# Designing a nanobody against SdhE

The nanobody covers a largely helical face of SdhE, an FAD assembly factor from Gammaproteobacteria, along with neighbouring loops. This surface mixes hydrophobic side chains with polar and charged ones. All structures and binding effects described here are inferred by computation, and none is measured.

Target sequence: MSIRPEPSKLRWRCRRGTKELDTLTERYLDDHYAAASLAEQCAFAQLLELQDPELYKILTREHVPDDALVKSIVEKINQT

Starting nanobody: DVQLVESGGGLVQAGGSLRLSCAASGFTISKASMYWGRQAPGKGREWVSGIISKSGELAYASSVKGRFTISRDNAKNTLYLQMNNLKPEDTALYYCVKWDIKFDSSGSSHYAEKYWGQGTQVTVSS

This is the structural model for those sequences.
Amino acid sequence: MSIRPEPSKLRWRCRRGTKELDTLTERYLDDHYAAASLAEQCAFAQLLELQDPELYKILTREHVPDDALVKSIVEKINQT
Amino acid sequence: DVQLVESGGGLVQAGGSLRLSCAASGFTISKASMYWGRQAPGKGREWVSGIISKSGELAYASSVKGRFTISRDNAKNTLYLQMNNLKPEDTALYYCVKWDIKFDSSGSSHYAEKYWGQGTQVTVSS
Repeated sequence: MSIRPEPSKLRWRCRRGTKELDTLTERYLDDHYAAASLAEQCAFAQLLELQDPELYKILTREHVPDDALVKSIVEKINQT
Repeated sequence: DVQLVESGGGLVQAGGSLRLSCAASGFTISKASMYWGRQAPGKGREWVSGIISKSGELAYASSVKGRFTISRDNAKNTLYLQMNNLKPEDTALYYCVKWDIKFDSSGSSHYAEKYWGQGTQVTVSS
């Protein structure tokens, strides 16, 4: 029984077919997911269930996140 | 009108078991992502288990893996947490959570729809 949403399944969902979304989501999975709280890990799994236009708007900050979990993910994804 | 009502808490000796229930009304739990959180005395809130609605994927905090099992009964619209081999550090107020990312009708903005129950106390004596 997995202790978090399974990273291999999430990696499959990171393959959206656009270079920008693939890069952003895979970077979070590679660099931040393992150290995140269970709540943030589950929030990321929900984000990956969104359609590409909605996901793109959240991740590129076109929509301003008002939830702490989503904010944390978006901030980490946009770190350089 | 969303309501979440937890029950099944109590005092139990270390090594014992409890089963928590969270009766949901105002929505269908099989279509929502549902979680169990807890808050120990003097500590922040943490999520310990969850079910992600679309994938059905189960998640557990490492501190409870192998001891706790989340499940739901869709006919009763009820979420469960089976807690085995309880330890004193599991003492906390346990509450269920509905947390879903939603978009408004225009699709132009998003929010997290979130609801919490009042909780049920679990106390594990050493």

Numbering is sequential along each chain, with no antibody scheme. Edited residues belong to the binder, and the partners they touch belong to the target. Each variant is built from and compared with the working design, the best so far.

## Variant 1

What follows from Ser33 to Gly in CDR1, with Ser53 to Lys and Leu58 to Thr in CDR2? Ser33 hydrogen-bonds to target Gln46, Ser53 grazes Glu49, and Leu58 brushes Ser2 and Arg4.

Prediction: The modelled interface improves, and all three edits enter the working design. Gly33 gives up the hydrogen bond, while Lys53 packs against target Gln46. Closer CDR2 packing may help, but no edit is tested alone.

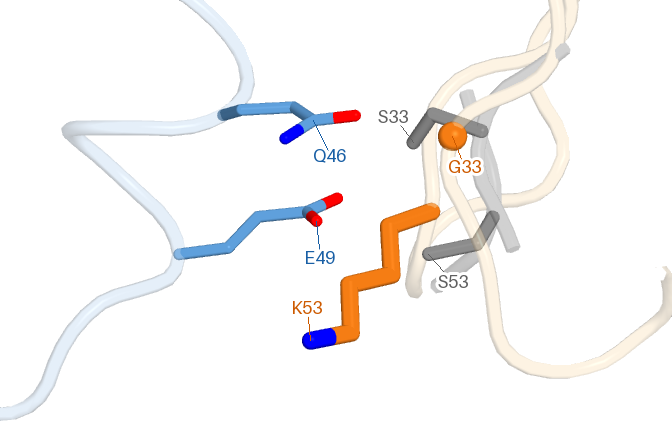
Ser53 to Lys and Ser33 to Gly near target Gln46 and Glu49, with old side chains gray, new ones orange and target residues blue. Dashes in these pictures mark polar contacts in a single prediction; the text follows the consensus of the predictions, so the two can differ.

## Variant 2

How does Glu57 to Leu in CDR2 fare with Trp99 to Lys and His110 to Phe in CDR3? Glu57 forms a salt bridge with target Arg13. Trp99 packs against Ala43, Gln46, Asp67, Leu69 and Val70, hydrogen-bonding to Gln46 and Asp67. His110 lies against Glu54, Lys57, Ile58 and Pro65.

Prediction: The modelled interface deteriorates sharply, leaving no reliable placement for the binder. Losing the salt bridge or the tryptophan's packing could be responsible.

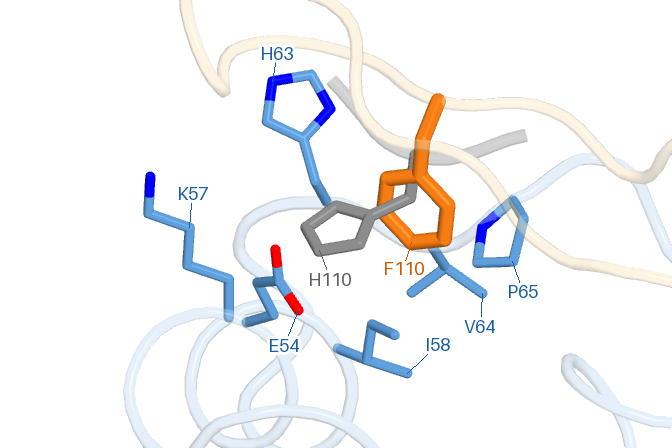
His110 to Phe among target Glu54, Lys57, Ile58, His63 and Pro65.

## Variant 3

What about Trp99 to Tyr, Asp100 to Thr and Ile101 to Tyr, all in CDR3? Beside the many contacts of Trp99, Asp100 skims target Gln46 and Ile101 rests on Leu50.

Prediction: A large deterioration follows, and the modelled pose is uncertain. Tyrosine may be a poor substitute for the larger indole ring, though the neighbouring edits could also do harm.

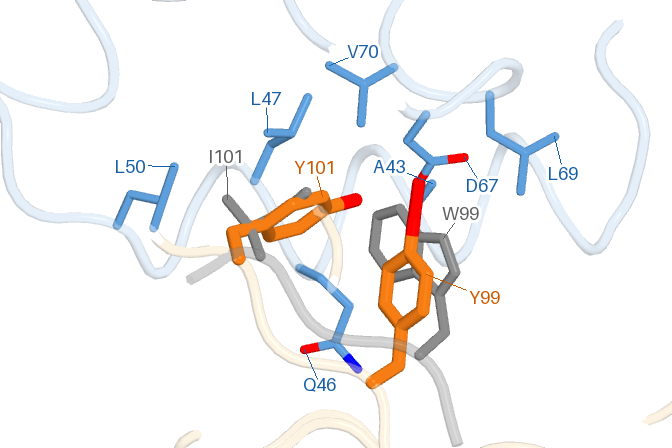
Ile101 to Tyr and Trp99 to Tyr near target Gln46, Leu47, Leu50 and Val70.

## Variant 4

What do Gly33 to Arg and Trp99 to Asp do? Gly33 only grazes target Gln46, whereas Trp99 spans Ala43 to Val70 across the fold.

Prediction: The modelled interface deteriorates severely, with no dependable pose. Aspartate would bring a negative charge near target Asp67, and arginine may crowd position 33.

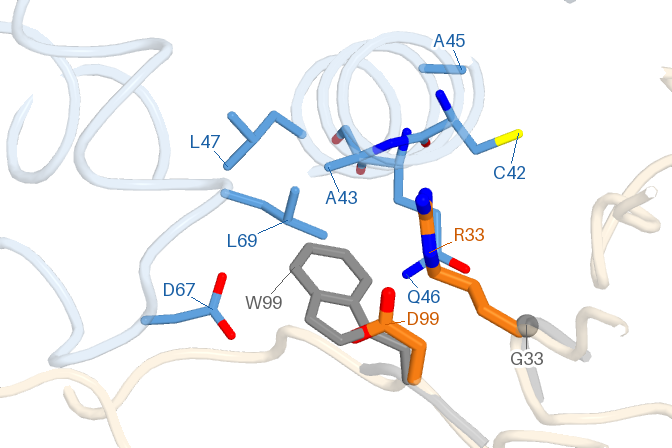
Trp99 to Asp and Gly33 to Arg, overlaid on the working design's pose near target Ala43, Gln46 and Asp67.

## Variant 5

What comes of Tyr35 to Gln, Ser55 to Arg and Gly107 to Arg? Tyr35 in CDR1 packs on target Cys42 and hydrogen-bonds to Gln46. Ser55 in CDR2 hydrogen-bonds to Glu49, and Gly107 in CDR3 has no steady partner.

Prediction: The modelled interface deteriorates greatly, and the binder cannot be placed with confidence. Lost aromatic packing or a less flexible CDR3 might explain this.

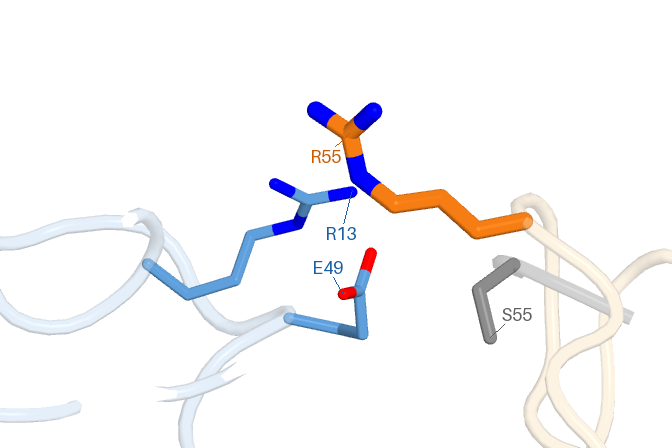
Ser55 to Arg beside target Arg13 and Glu49.

## Variant 6

What does Trp99 to Lys do alone? The tryptophan contacts target Ala43, Gln46, Asp67, Leu69 and Val70.

Prediction: This single edit makes the modelled interface deteriorate sharply, and no trustworthy pose remains. Lysine could in principle pair with target Asp67, but a thin, charged chain probably cannot replace a broad ring on this partly hydrophobic patch. The edit would suffice to explain variant 2.

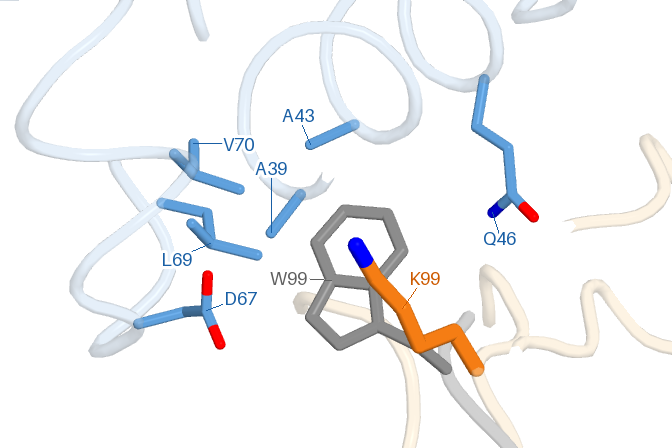
Trp99 to Lys, overlaid on the working design's pose near target Ala43, Asp67, Leu69 and Val70.

## Variant 7

What does His110 to Phe do alone? Besides packing around target Ile58 and Pro65, His110 makes a backbone hydrogen bond to His63.

Prediction: The modelled interface holds about steady, and the edit is not kept. Phenylalanine covers much the same surface without that bond, suggesting that histidine's polarity is dispensable.

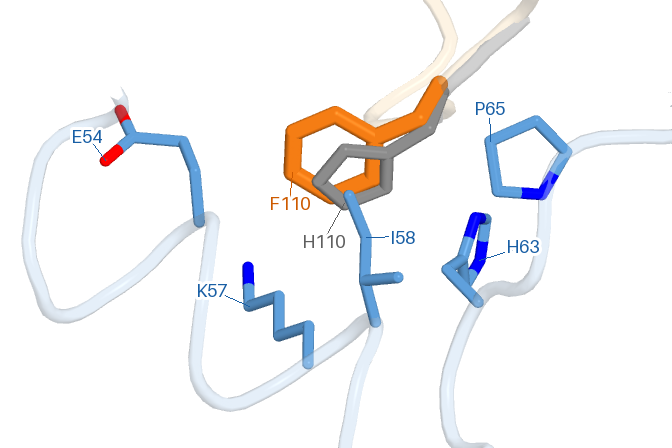
His110 to Phe against target Glu54, Lys57, Ile58, His63 and Pro65.

## Variant 8

How does Ser55 to Arg fare alone? The serine bonds to target Glu49 through both backbone and side chain.

Prediction: Little changes in the modelled interface, so serine stays. Arg55 packs against target Arg13 despite their like charges, and new backbone hydrogen bonds from binder Ile101 and Ser108 may offset the lost ones. Variant 5's decline therefore seems to involve its other edits.

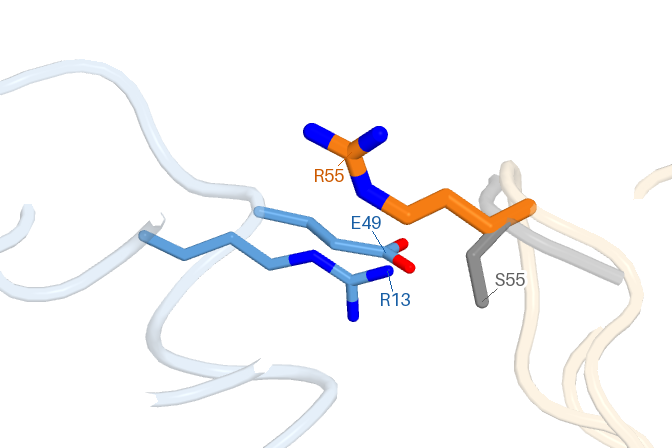
Ser55 to Arg with target Arg13 and Glu49.

## Variant 9

What is the effect of Ser109 to Thr? This CDR3 serine lightly touches target His63.

Prediction: The modelled interface is essentially unchanged, and the edit is dropped. Threonine is just as peripheral, so its extra methyl group apparently adds little.

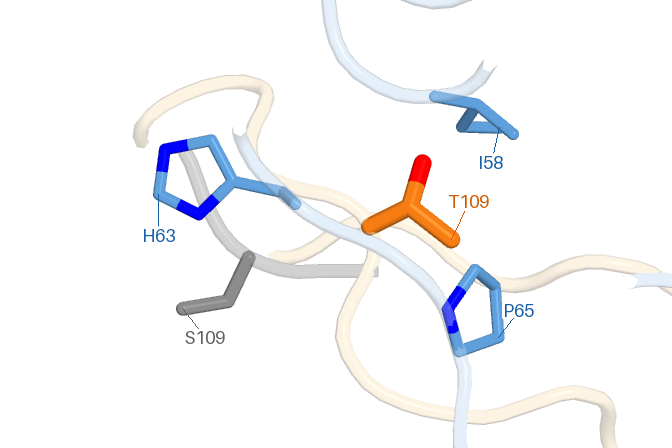
Ser109 to Thr near target Ile58, His63 and Pro65.

## Variant 10

What follows from Ser55 to Trp, Thr58 to Ser and Ser108 to Lys? Ser55 bonds to target Glu49, Thr58 brushes Ser2, and Ser108 in CDR3 skims Lys57 and His63.

Prediction: The modelled interface stays about level, and no edit is kept. Trp55 packs on target Arg13 and Glu49, perhaps trading hydrogen bonds for surface contact. The other two positions contribute little direct contact.

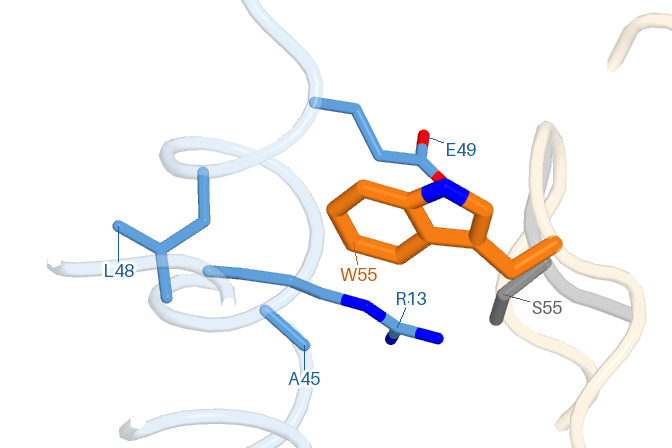
Ser55 to Trp near target Arg13, Ala45, Leu48 and Glu49.

## Variant 11

What about Trp99 to Glu, Phe103 to His and Lys114 to Asn in CDR3? Trp99 occupies its patch beside target Asp67, Phe103 packs on Leu50 and Glu54, and Lys114 grazes Asp67.

Prediction: The modelled interface deteriorates heavily, with no credible pose. Removing the tryptophan is the likeliest cause, given variant 6, and the local charge also becomes less suited to target Asp67.

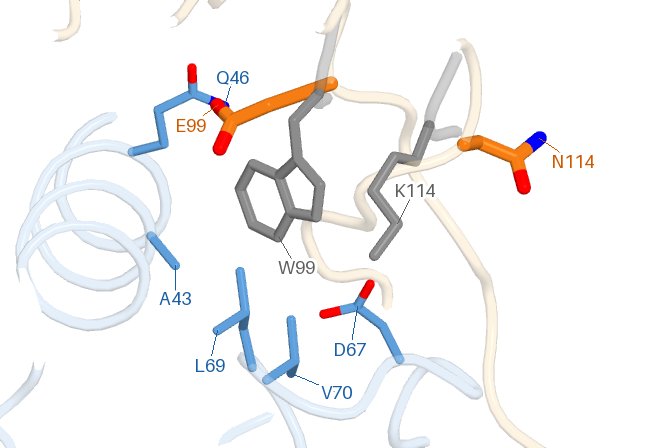
Trp99 to Glu and Lys114 to Asn, overlaid on the working design's pose near target Gln46, Asp67 and Val70.

## Variant 12

What does Ala112 to Thr do? This CDR3 alanine packs against target Asp67.

Prediction: The modelled interface improves, and Thr112 joins the working design. It keeps that packing and hydrogen-bonds to target Asp66 through backbone and side chain. A small hydroxyl-bearing residue appears to suit this acidic loop, even though binder Tyr35 loses its bond to target Gln46.

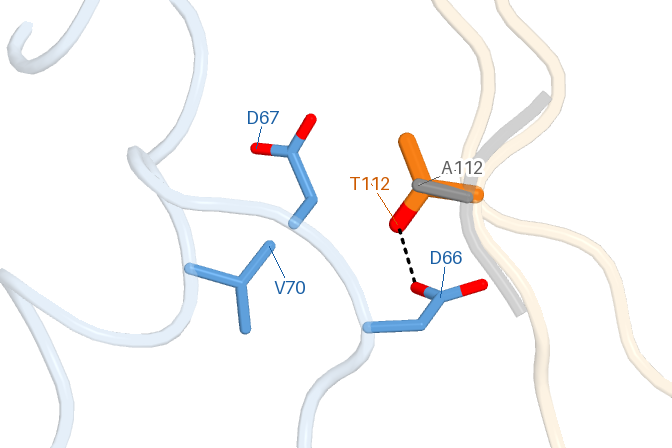
Ala112 to Thr beside target Asp66, Asp67 and Val70.

## Variant 13

What is the effect of Lys102 to Val? This CDR3 lysine has no lasting target contact.

Prediction: The modelled interface is much the same, so lysine remains. Valine also finds no partner, which probably explains the result, although Thr112 shifts its hydrogen bonding from target Asp66 to Asp67.

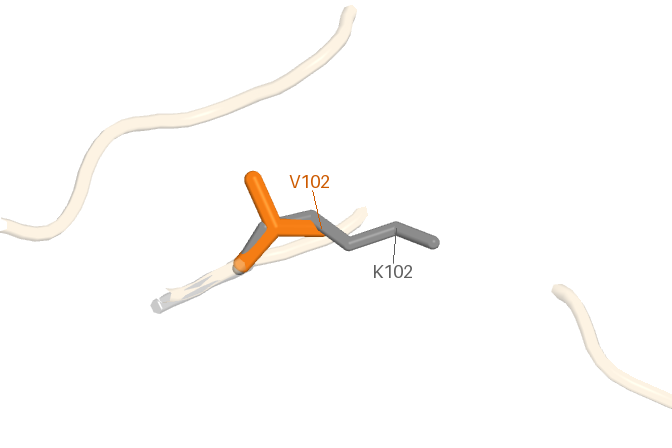
Lys102 to Val, with no target residue close enough to draw.

## Variant 14

How do Ala59 to Arg and His110 to Met fare? Ala59 in CDR2 rests on target Arg4 and Pro5, and His110 now packs on Ile58 and His63.

Prediction: The modelled interface improves, and both edits are carried forward. Arg59 reaches target Cys42, while Met110 adds Pro65 and Val70 to the histidine's partners. Binder Tyr35 regains its bond to target Gln46, as some contacts with the target's N-terminus disappear. Flexible methionine may fit the hydrophobic patch well, but the credit cannot be divided.

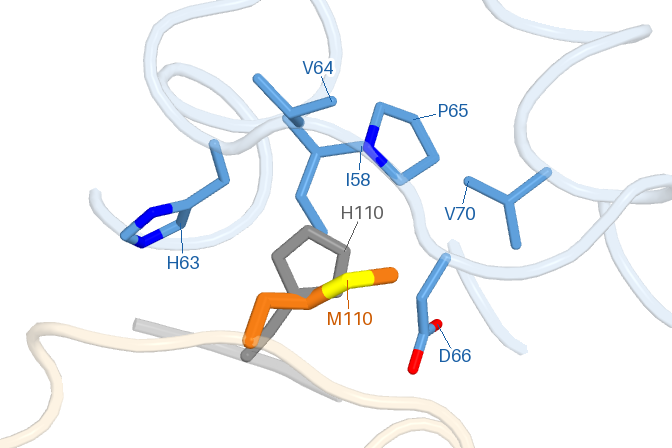
His110 to Met among target Ile58, His63, Pro65 and Val70.

## Variant 15

What comes of Lys53 to Ser and Ile101 to Phe? Lys53 packs on target Gln46. Ile101 makes a backbone hydrogen bond to Gln46 and packs against it, Leu47, Leu50 and Val70.

Prediction: The modelled interface deteriorates substantially, although Ser53 gains hydrogen bonds to target Gln46. Phe101 loses the backbone bond and the Leu50 contact, and binder Tyr35 loses both its partners. The bulkier ring may unsettle the fit, though neither edit is isolated.

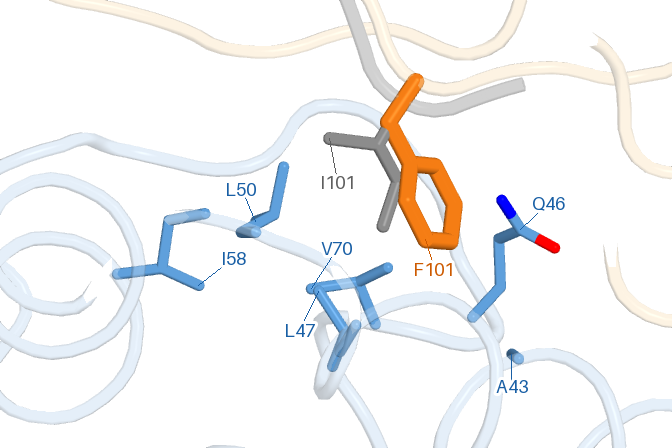
Ile101 to Phe near target Gln46, Leu47, Leu50 and Val70.

## Variant 16

What do Gly33 to Pro and Ser108 to Leu do? Gly33 brushes target Gln46, and Ser108 now makes a backbone hydrogen bond to His63.

Prediction: A steep deterioration leaves the modelled pose unresolved. Proline may distort CDR1, a plausible cause since position 108 accepts a large lysine in variant 10, but leucine is not ruled out.

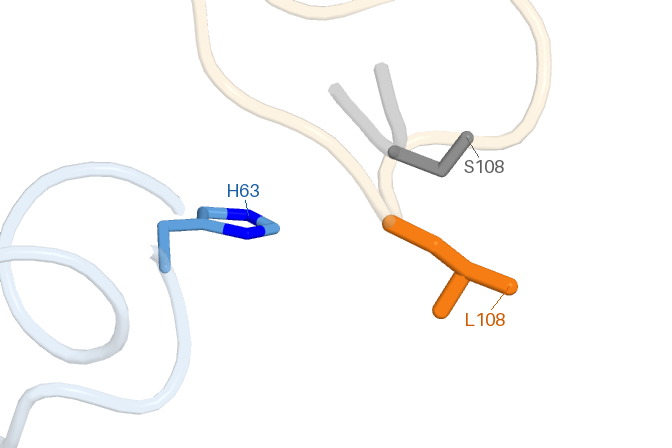
Ser108 to Leu beside target His63.

## What this target wants from a binder

The best design is variant 14, carrying Gly33, Lys53, Thr58, Arg59, Met110 and Thr112. Its modelled interface is far better than the starting one, and is predicted with moderate confidence.

Final nanobody: DVQLVESGGGLVQAGGSLRLSCAASGFTISKAGMYWGRQAPGKGREWVSGIIKKSGETRYASSVKGRFTISRDNAKNTLYLQMNNLKPEDTALYYCVKWDIKFDSSGSSMYTEKYWGQGTQVTVSS

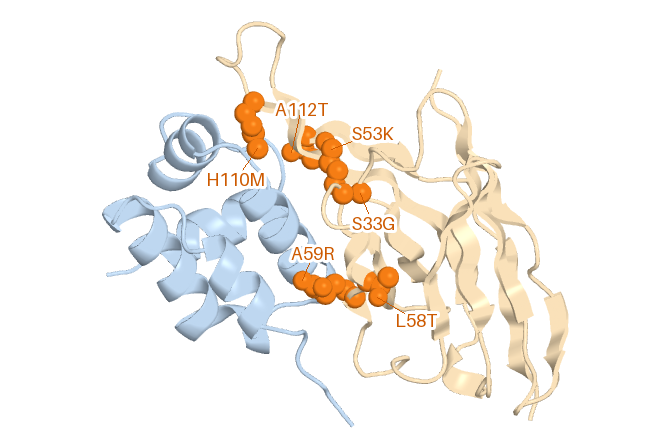
The whole final complex, with the target pale blue, the binder pale orange and side chains that differ from the start as orange spheres.

The predictions favor a hydrophobic CDR3 core. Binder Trp99 supplies a broad ring against target Ala43, Gln46, Leu69 and Val70. Branched Ile101, aromatic Phe103 and flexible Met110 together cover target Leu47, Leu50, Ile58 and Pro65. Alongside them, binder Tyr35, Trp47, Ile52, Lys53 and Arg59 pack around target Cys42 and Gln46.

At the edges, the predictions favor matched polar groups: binder Thr112 and Lys114 at target Asp66 and Asp67, Glu57 at target Arg13, and Ser55 at target Glu49. Binder positions 55, 102 and 109 tolerate the substitutions tested singly, without gain.

Above all, the predictions argue against replacing Trp99. They also suggest caution with arginine or proline at binder position 33, aromatic rings at 101 and loss of Tyr35, although those edits appear only in combinations.